# Side-chain replacements in a minibinder against a FAS1 domain protein

The binder covered a largely helical surface of a FAS1 domain-containing protein from Sinosporangium, where exposed nonpolar side chains lay among charged and polar ones. The 94-residue minibinder met this surface mainly with its second helix.

Target sequence: MAGKPVVTAAASSPTLTTFAAAVKRADLTETLNKAKDITVFIPSNEAFSKVPKDKLSQLLGDKQKLTKVLNYHVVEGRKTPDDLKQGTLQTIDGGELITKNENGEITVNDAKVTCGNITTANATVYIIDKVLQPE

Starting binder: MRRRTPEELERYLRRRMEYLERRVERYMREGLSEEEKRAMRSVLASFYANMVIFLEDFEEGKVDEEDEEEFDEFAERKLRQLEEIYREARRRRR

A model of the two together, with the target as the first chain:
């Protein structure tokens, strides 16, 4: 992942293919790949499997809603695990994420980070087990 | 050769989805672990999401022959992923 921009890296990962497709559907590929030093919380394909089919289809068919949800997964700045210990993060959507890191157990809202602090050319990635929904 | 209509493509892809769903149902009755069940549900969800996106892009005229070939390869990979999860589960069971 380190030599590739974040969306390009996700597209080549077999467990992140749904996120990559959603970003392309929303026309956010270039925006996220060209952003400087962001943190992205990427839901795995397993995370998407937890969304009811009807809700997933509605989300993927509504580009405005999809854009809002995807931007809720993105934060400016490269956040380290220490940066996630306790606090809130402002997303580029405008909503906030609540982060905790207790002895390496990182959560973002109610989602667990399954693999974190992954370096891409322009972003730090945390793979999460649930899709984050703006309130 | 004639290009499929959106209706023909949707029918074809939904049949593929139904086939994968039936295979997962059979496998789940054969004593999979919870981890194996989650993995299979993840494969199905990935196929469904990408199918929805592909159909919408096709209807919008954004899909060429190369994109159709790429989706067919994606679909074959999903079938192989299901088969591999099942083979590993059989190996684990004795």

All structures and changes in binding described here were computed, and none was observed experimentally. Each variant was made from, and compared with, the best design up to that point, called the parent sequence.

## Glu60Val

Glu60, on the binder's second helix, formed a salt bridge with target Arg25. Between Glu60Val and the parent sequence, the predicted advantage went to the parent by a wide margin. The variant could not be placed reliably on the target, perhaps because valine has no charge to pair with the arginine.

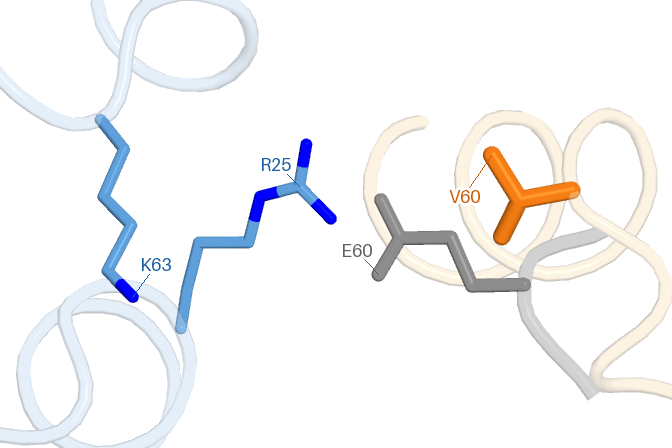
Glu60Val near target Arg25 and Lys63, with the old side chain gray, the new one orange and target residues blue. Each close-up shows one of several predicted models, with close polar atoms joined by dashes; the discussion ignores those that don't recur across predictions.

## Glu56Leu

Binder Glu56, one turn earlier, both lay against target Arg25 and paired with its charge. The predicted consequence of Glu56Leu was stronger binding. Leucine kept the packing and also reached target Leu60, a nonpolar contact that probably outweighed the lost salt bridge. The replacement was carried forward.

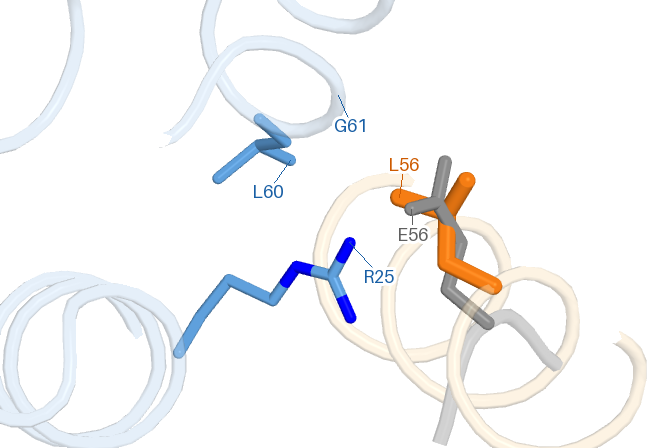
Glu56Leu with target Arg25, Leu60 and Gly61.

## Glu21Pro

Glu21, on the binder's first helix, made a salt bridge with target Lys53. In silico, Glu21Pro lowered affinity sharply. Proline made no lasting target contact and, lacking a backbone amide hydrogen, may also have disturbed the helix.

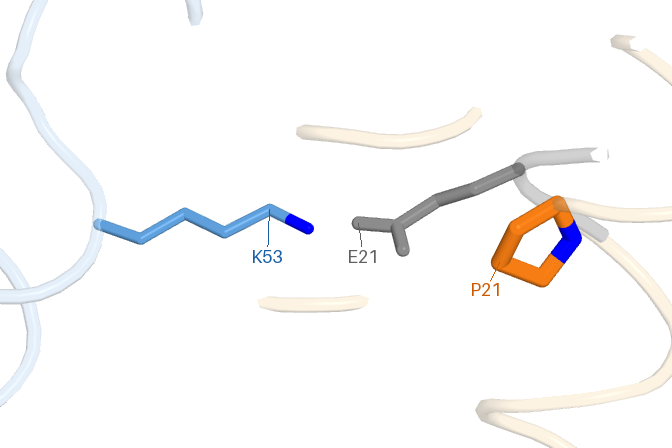
Glu21Pro with target Lys53.

## Leu56Met

Binder Leu56 rested on target Arg25 and Leu60. Compared with the parent sequence, Leu56Met showed a large loss of predicted affinity. Methionine kept both contacts and added target Gly61, so the contacts did not explain the loss. Its flexible chain may have fitted less snugly than branched leucine.

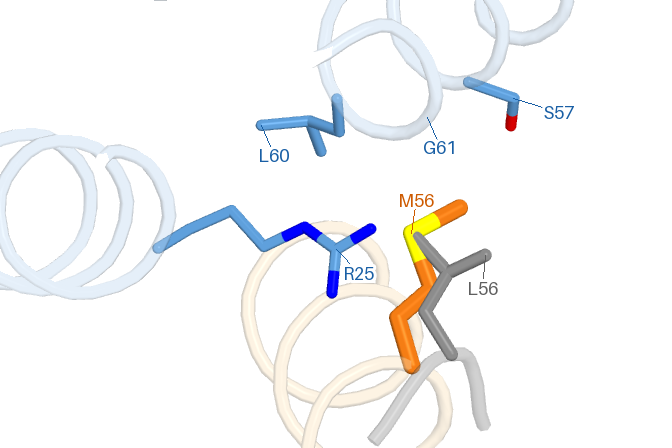
Leu56Met with target Arg25, Ser57, Leu60 and Gly61.

## Ala49Leu

Ala49, on the binder's second helix, only grazed target Thr18, Leu56 and Leu60. Against Ala49Leu, the parent sequence held a large advantage in modelled binding. No dependable bound arrangement emerged, suggesting that alanine's light contacts had not meant there was room for leucine.

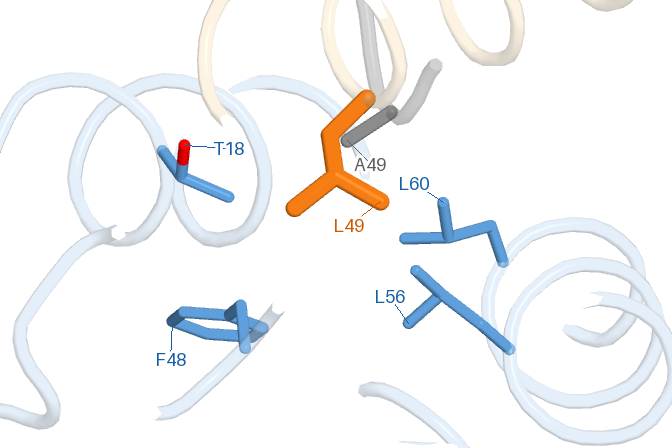
Ala49Leu with target Thr18, Phe48, Leu56 and Leu60.

## Tyr48Lys

Binder Tyr48 lay against target Lys53. Tyr48Lys was predicted to weaken binding greatly, and the variant's position on the target became uncertain. The replacement probably exchanged a useful aromatic surface for repulsion between two positive charges.

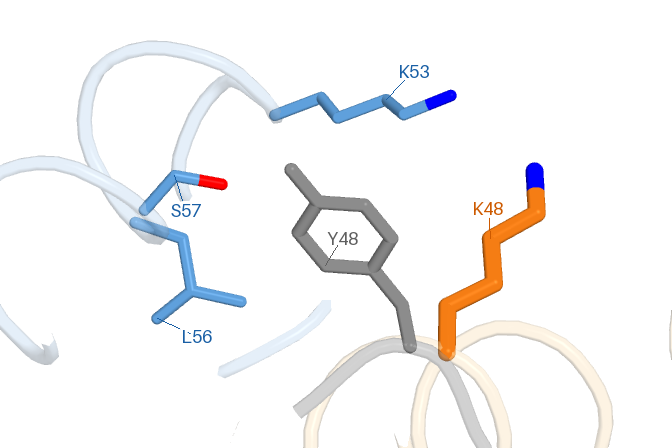
Tyr48Lys with target Lys53, Leu56 and Ser57.

## Ala49Arg

Ala49Arg put a long, charged side chain where the binder's alanine had brushed target Thr18, Leu56 and Leu60. In silico, affinity fell steeply, and no credible complex was obtained. The similar results for leucine and arginine pointed to size as the shared problem.

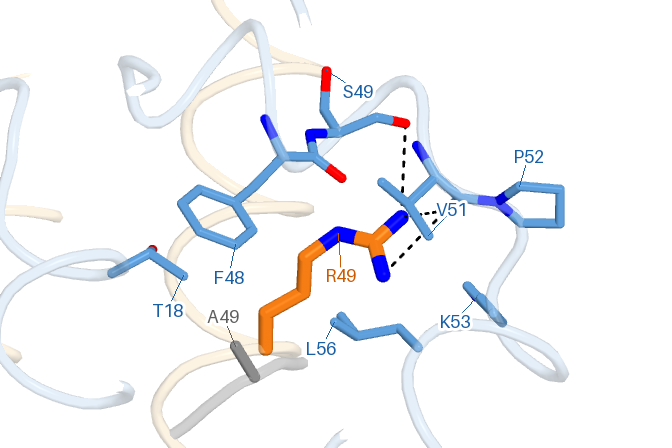
Ala49Arg with target residues including Thr18, Phe48 and Leu56.

## Met17Tyr, Ala49Arg, Val52Ala and Leu56Pro

Four binder residues changed together. Met17 had grazed target Lys53, Ala49 had lightly met Thr18 and two target leucines, Val52 had packed against target Leu60, and Leu56 against target Arg25 and Leu60. Relative to the parent sequence, the variant lost much of its predicted affinity and could not be positioned with confidence. Ala49Arg had done as much alone, so the other replacements could not be judged, although proline generally suits a helix poorly.

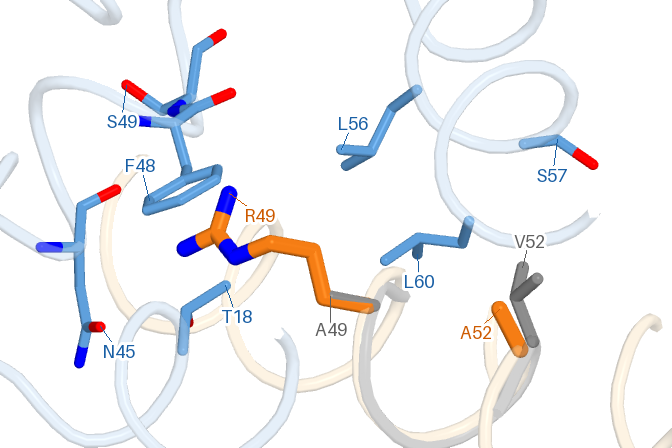
Ala49Arg and Val52Ala near target Thr18, Phe48, Leu56 and Leu60, with the variant laid onto the earlier design's pose.

## Arg38Gln, Tyr48Phe, Leu56Met and Glu60Asp

Binder Arg38 and Glu60 formed salt bridges with target Glu46 and Arg25, respectively. Binder Tyr48 lay on target Lys53, and binder Leu56 on target Arg25 and Leu60. In predicted binding, the parent sequence had the advantage over this variant.

Gln38 still touched Glu46 without the charge pairing, Phe48 met target Lys53 and Leu56, Met56 added target Gly61, and Asp60 kept its salt bridge. Leu56Met, unfavorable alone, was a plausible contributor, but the individual effects could not be separated.

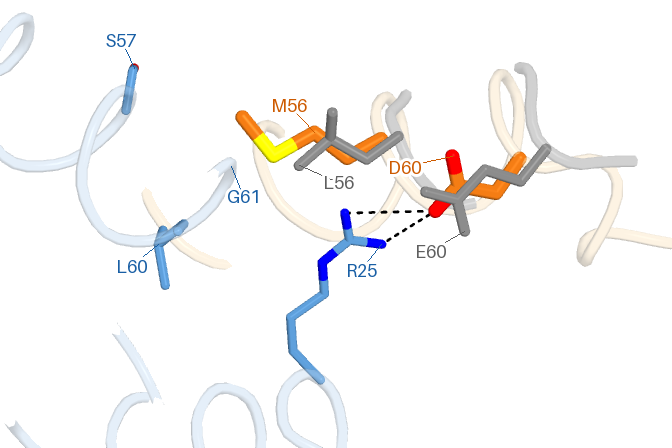
Leu56Met and Glu60Asp with target Arg25, Ser57, Leu60 and Gly61.

## Glu21Val

Glu21Val changed the binder glutamate that paired with target Lys53. The computed consequence was weaker binding, though less severely so than with proline. Valine also made no persistent target contact. The missing salt bridge may have cost both variants, with proline adding backbone strain.

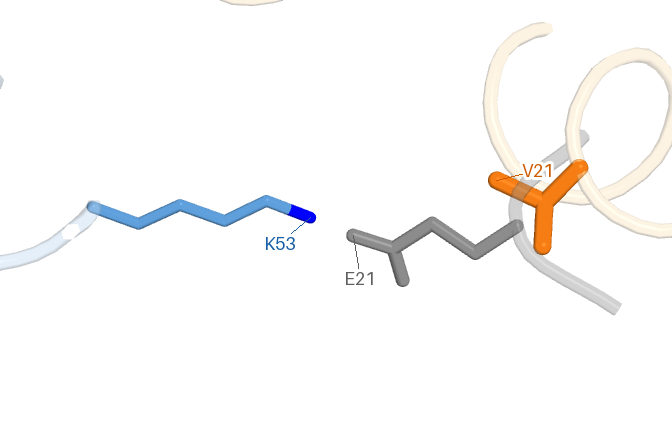
Glu21Val with target Lys53.

## Ala45Val

Ala45, on the binder's second helix, rested on target Ser49. In silico, Ala45Val raised affinity. Valine kept that contact and reached target Asn45 and Phe48, its two extra methyl groups apparently filling available space. The variant became the parent sequence.

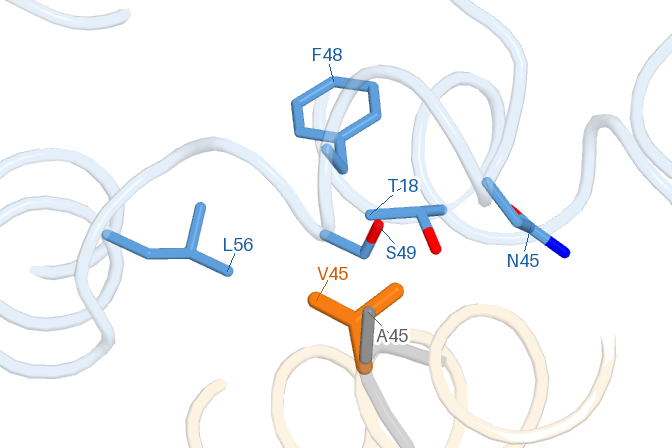
Ala45Val with target residues including Asn45, Phe48 and Ser49.

## Met17Phe

Met17, on the binder's first helix, made only glancing contact with target Lys53. Compared with the parent sequence, Met17Phe showed a gain in predicted affinity, and it was kept. The ring packed against the lysine, plausibly offering a flat surface to its hydrocarbon chain.

Other contacts shifted too. Binder Arg41 took over from Arg38 in pairing with target Glu46, and binder Val52 reached target Ser57. Binder Ser42 traded its packing on target Asn45 and its hydrogen bond to the Glu46 backbone for a hydrogen bond to Asn45.

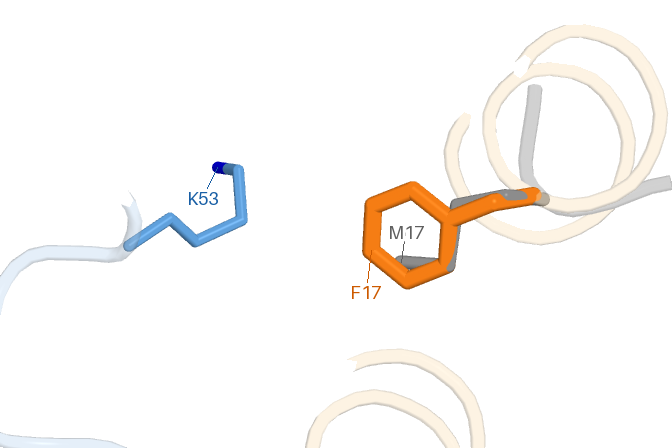
Met17Phe with target Lys53.

## Phe17Ile

Phe17Ile replaced the binder ring lying on target Lys53. The advantage in modelled binding went to the parent sequence. Isoleucine had no steady target contact, the Arg38, Arg41 and Ser42 contacts reverted, and binder Tyr48 lost a hydrogen bond to the Lys53 backbone. Reach and shape therefore seemed to matter more than nonpolar character alone.

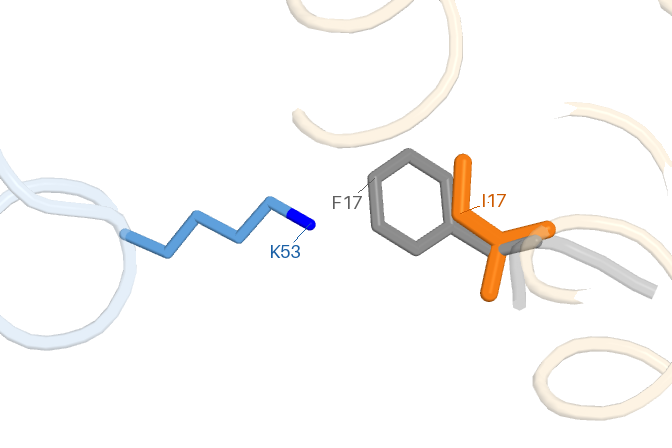
Phe17Ile with target Lys53.

## Lys62Arg

Lys62, in a binder loop, sat near the like charge of target Arg25. Lys62Arg was predicted to leave binding about the same. Arginine gained a salt bridge with target Asp27 but lay close to both Arg25 and Lys63 of the target, so attraction and repulsion may have cancelled. Lysine was retained.

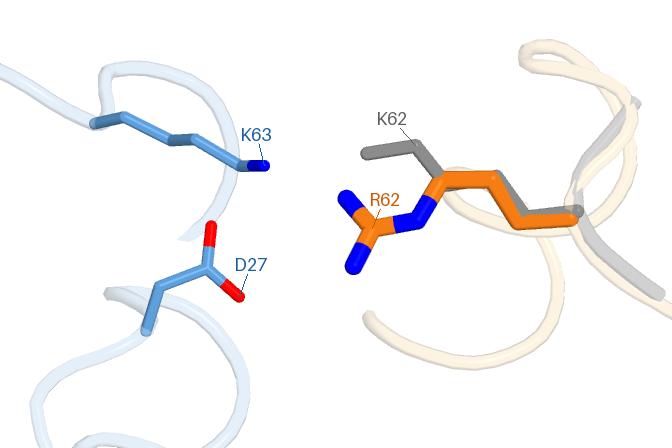
Lys62Arg with target Asp27 and Lys63.

## Ala39Lys, Ser42Gly, Leu44Ser and Asp57Glu

All four positions lay on the binder's second helix. Ala39 and Leu44 had no stable target contacts, Ser42 hydrogen-bonded to target Asn45, and Asp57 paired with target Arg25. In silico, the combination raised affinity, and all four replacements were carried forward.

Lys39 remained out of contact, Gly42 brushed target Asn45, Glu46 and Ser49, and Ser44 grazed target Lys53. The longer Glu57 kept the salt bridge and also packed against Arg25. Lys78, on the binder's third helix, gained hydrogen bonds to target Thr17 and the Pro14 backbone, and Arg38 again displaced Arg41 at Glu46. Binder Glu21 lost its salt bridge, and binder Leu56 a contact with target Gly61. The binder may have settled slightly differently, but no single replacement could be credited.

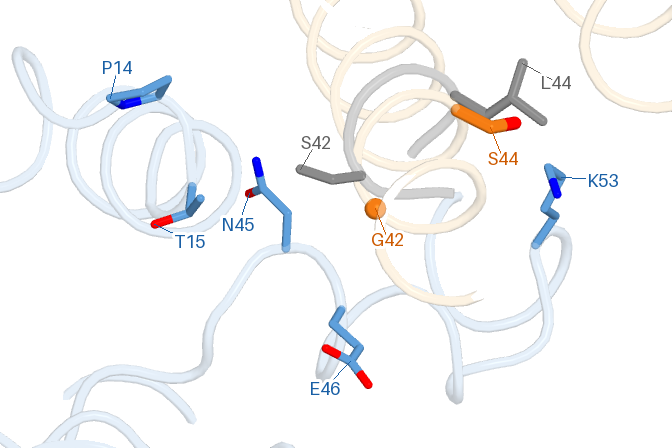
Ser42Gly and Leu44Ser with target residues including Asn45, Glu46 and Lys53.

## Glu59Lys

Glu59, on the binder's second helix, had no regular contact with the target. Compared with the parent sequence, Glu59Lys showed essentially no change in predicted affinity. Lysine also stayed clear of the target, which probably made the charge reversal unimportant, although binder Glu57 stopped packing against Arg25. The replacement was not adopted.

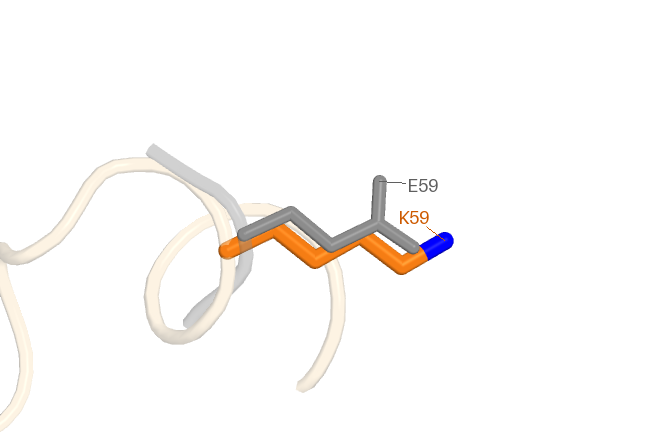
Glu59Lys, with no target residue close enough to be drawn.

## The resulting design and the target's preferences

The best design carried Met17Phe, Ala39Lys, Ser42Gly, Leu44Ser, Ala45Val, Glu56Leu and Asp57Glu. Its interface was modelled with confidence, and its predicted binding far exceeded that of the starting binder.

Final binder: MRRRTPEELERYLRRRFEYLERRVERYMREGLSEEEKRKMRGVSVSFYANMVIFLLEFEEGKVDEEDEEEFDEFAERKLRQLEEIYREARRRRR

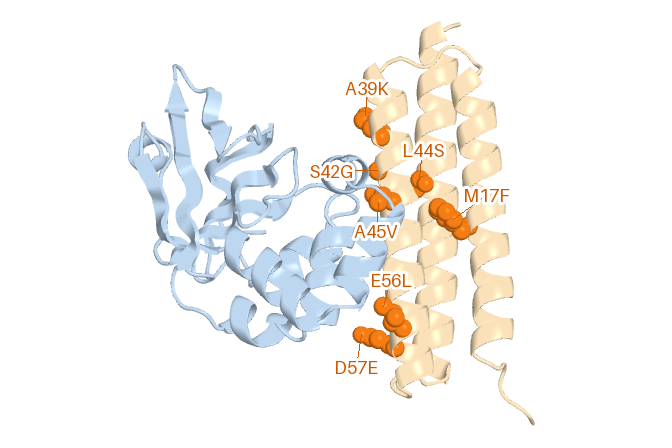
The final complex, with the target pale blue, the binder pale orange and side chains that differ from the start as orange spheres.

The predictions favored a closely fitted nonpolar face on the binder's second helix, with valine at 45 against target Phe48, a small alanine at 49, and leucine at 56 against target Arg25. Binder Val52 and Ile53 covered target Leu60, though neither was tested alone. Around target Lys53, the favored binder side chains were aromatic: Phe17 and Tyr48.

Polar contacts bordered this face. Acidic binder residues at 57 and 60 paired with target Arg25, binder Arg38 paired with target Glu46, and binder Ser46 and Lys78 hydrogen-bonded to target Thr17. Glutamate was preferred at binder position 21, although the final design lacked its salt bridge. Positions 59 and 62 tolerated the replacements tried.

The predictions argued against bulk at binder position 49, lysine at 48, methionine at 56, isoleucine at 17, proline or valine at 21, and removal of the negative charge at 60.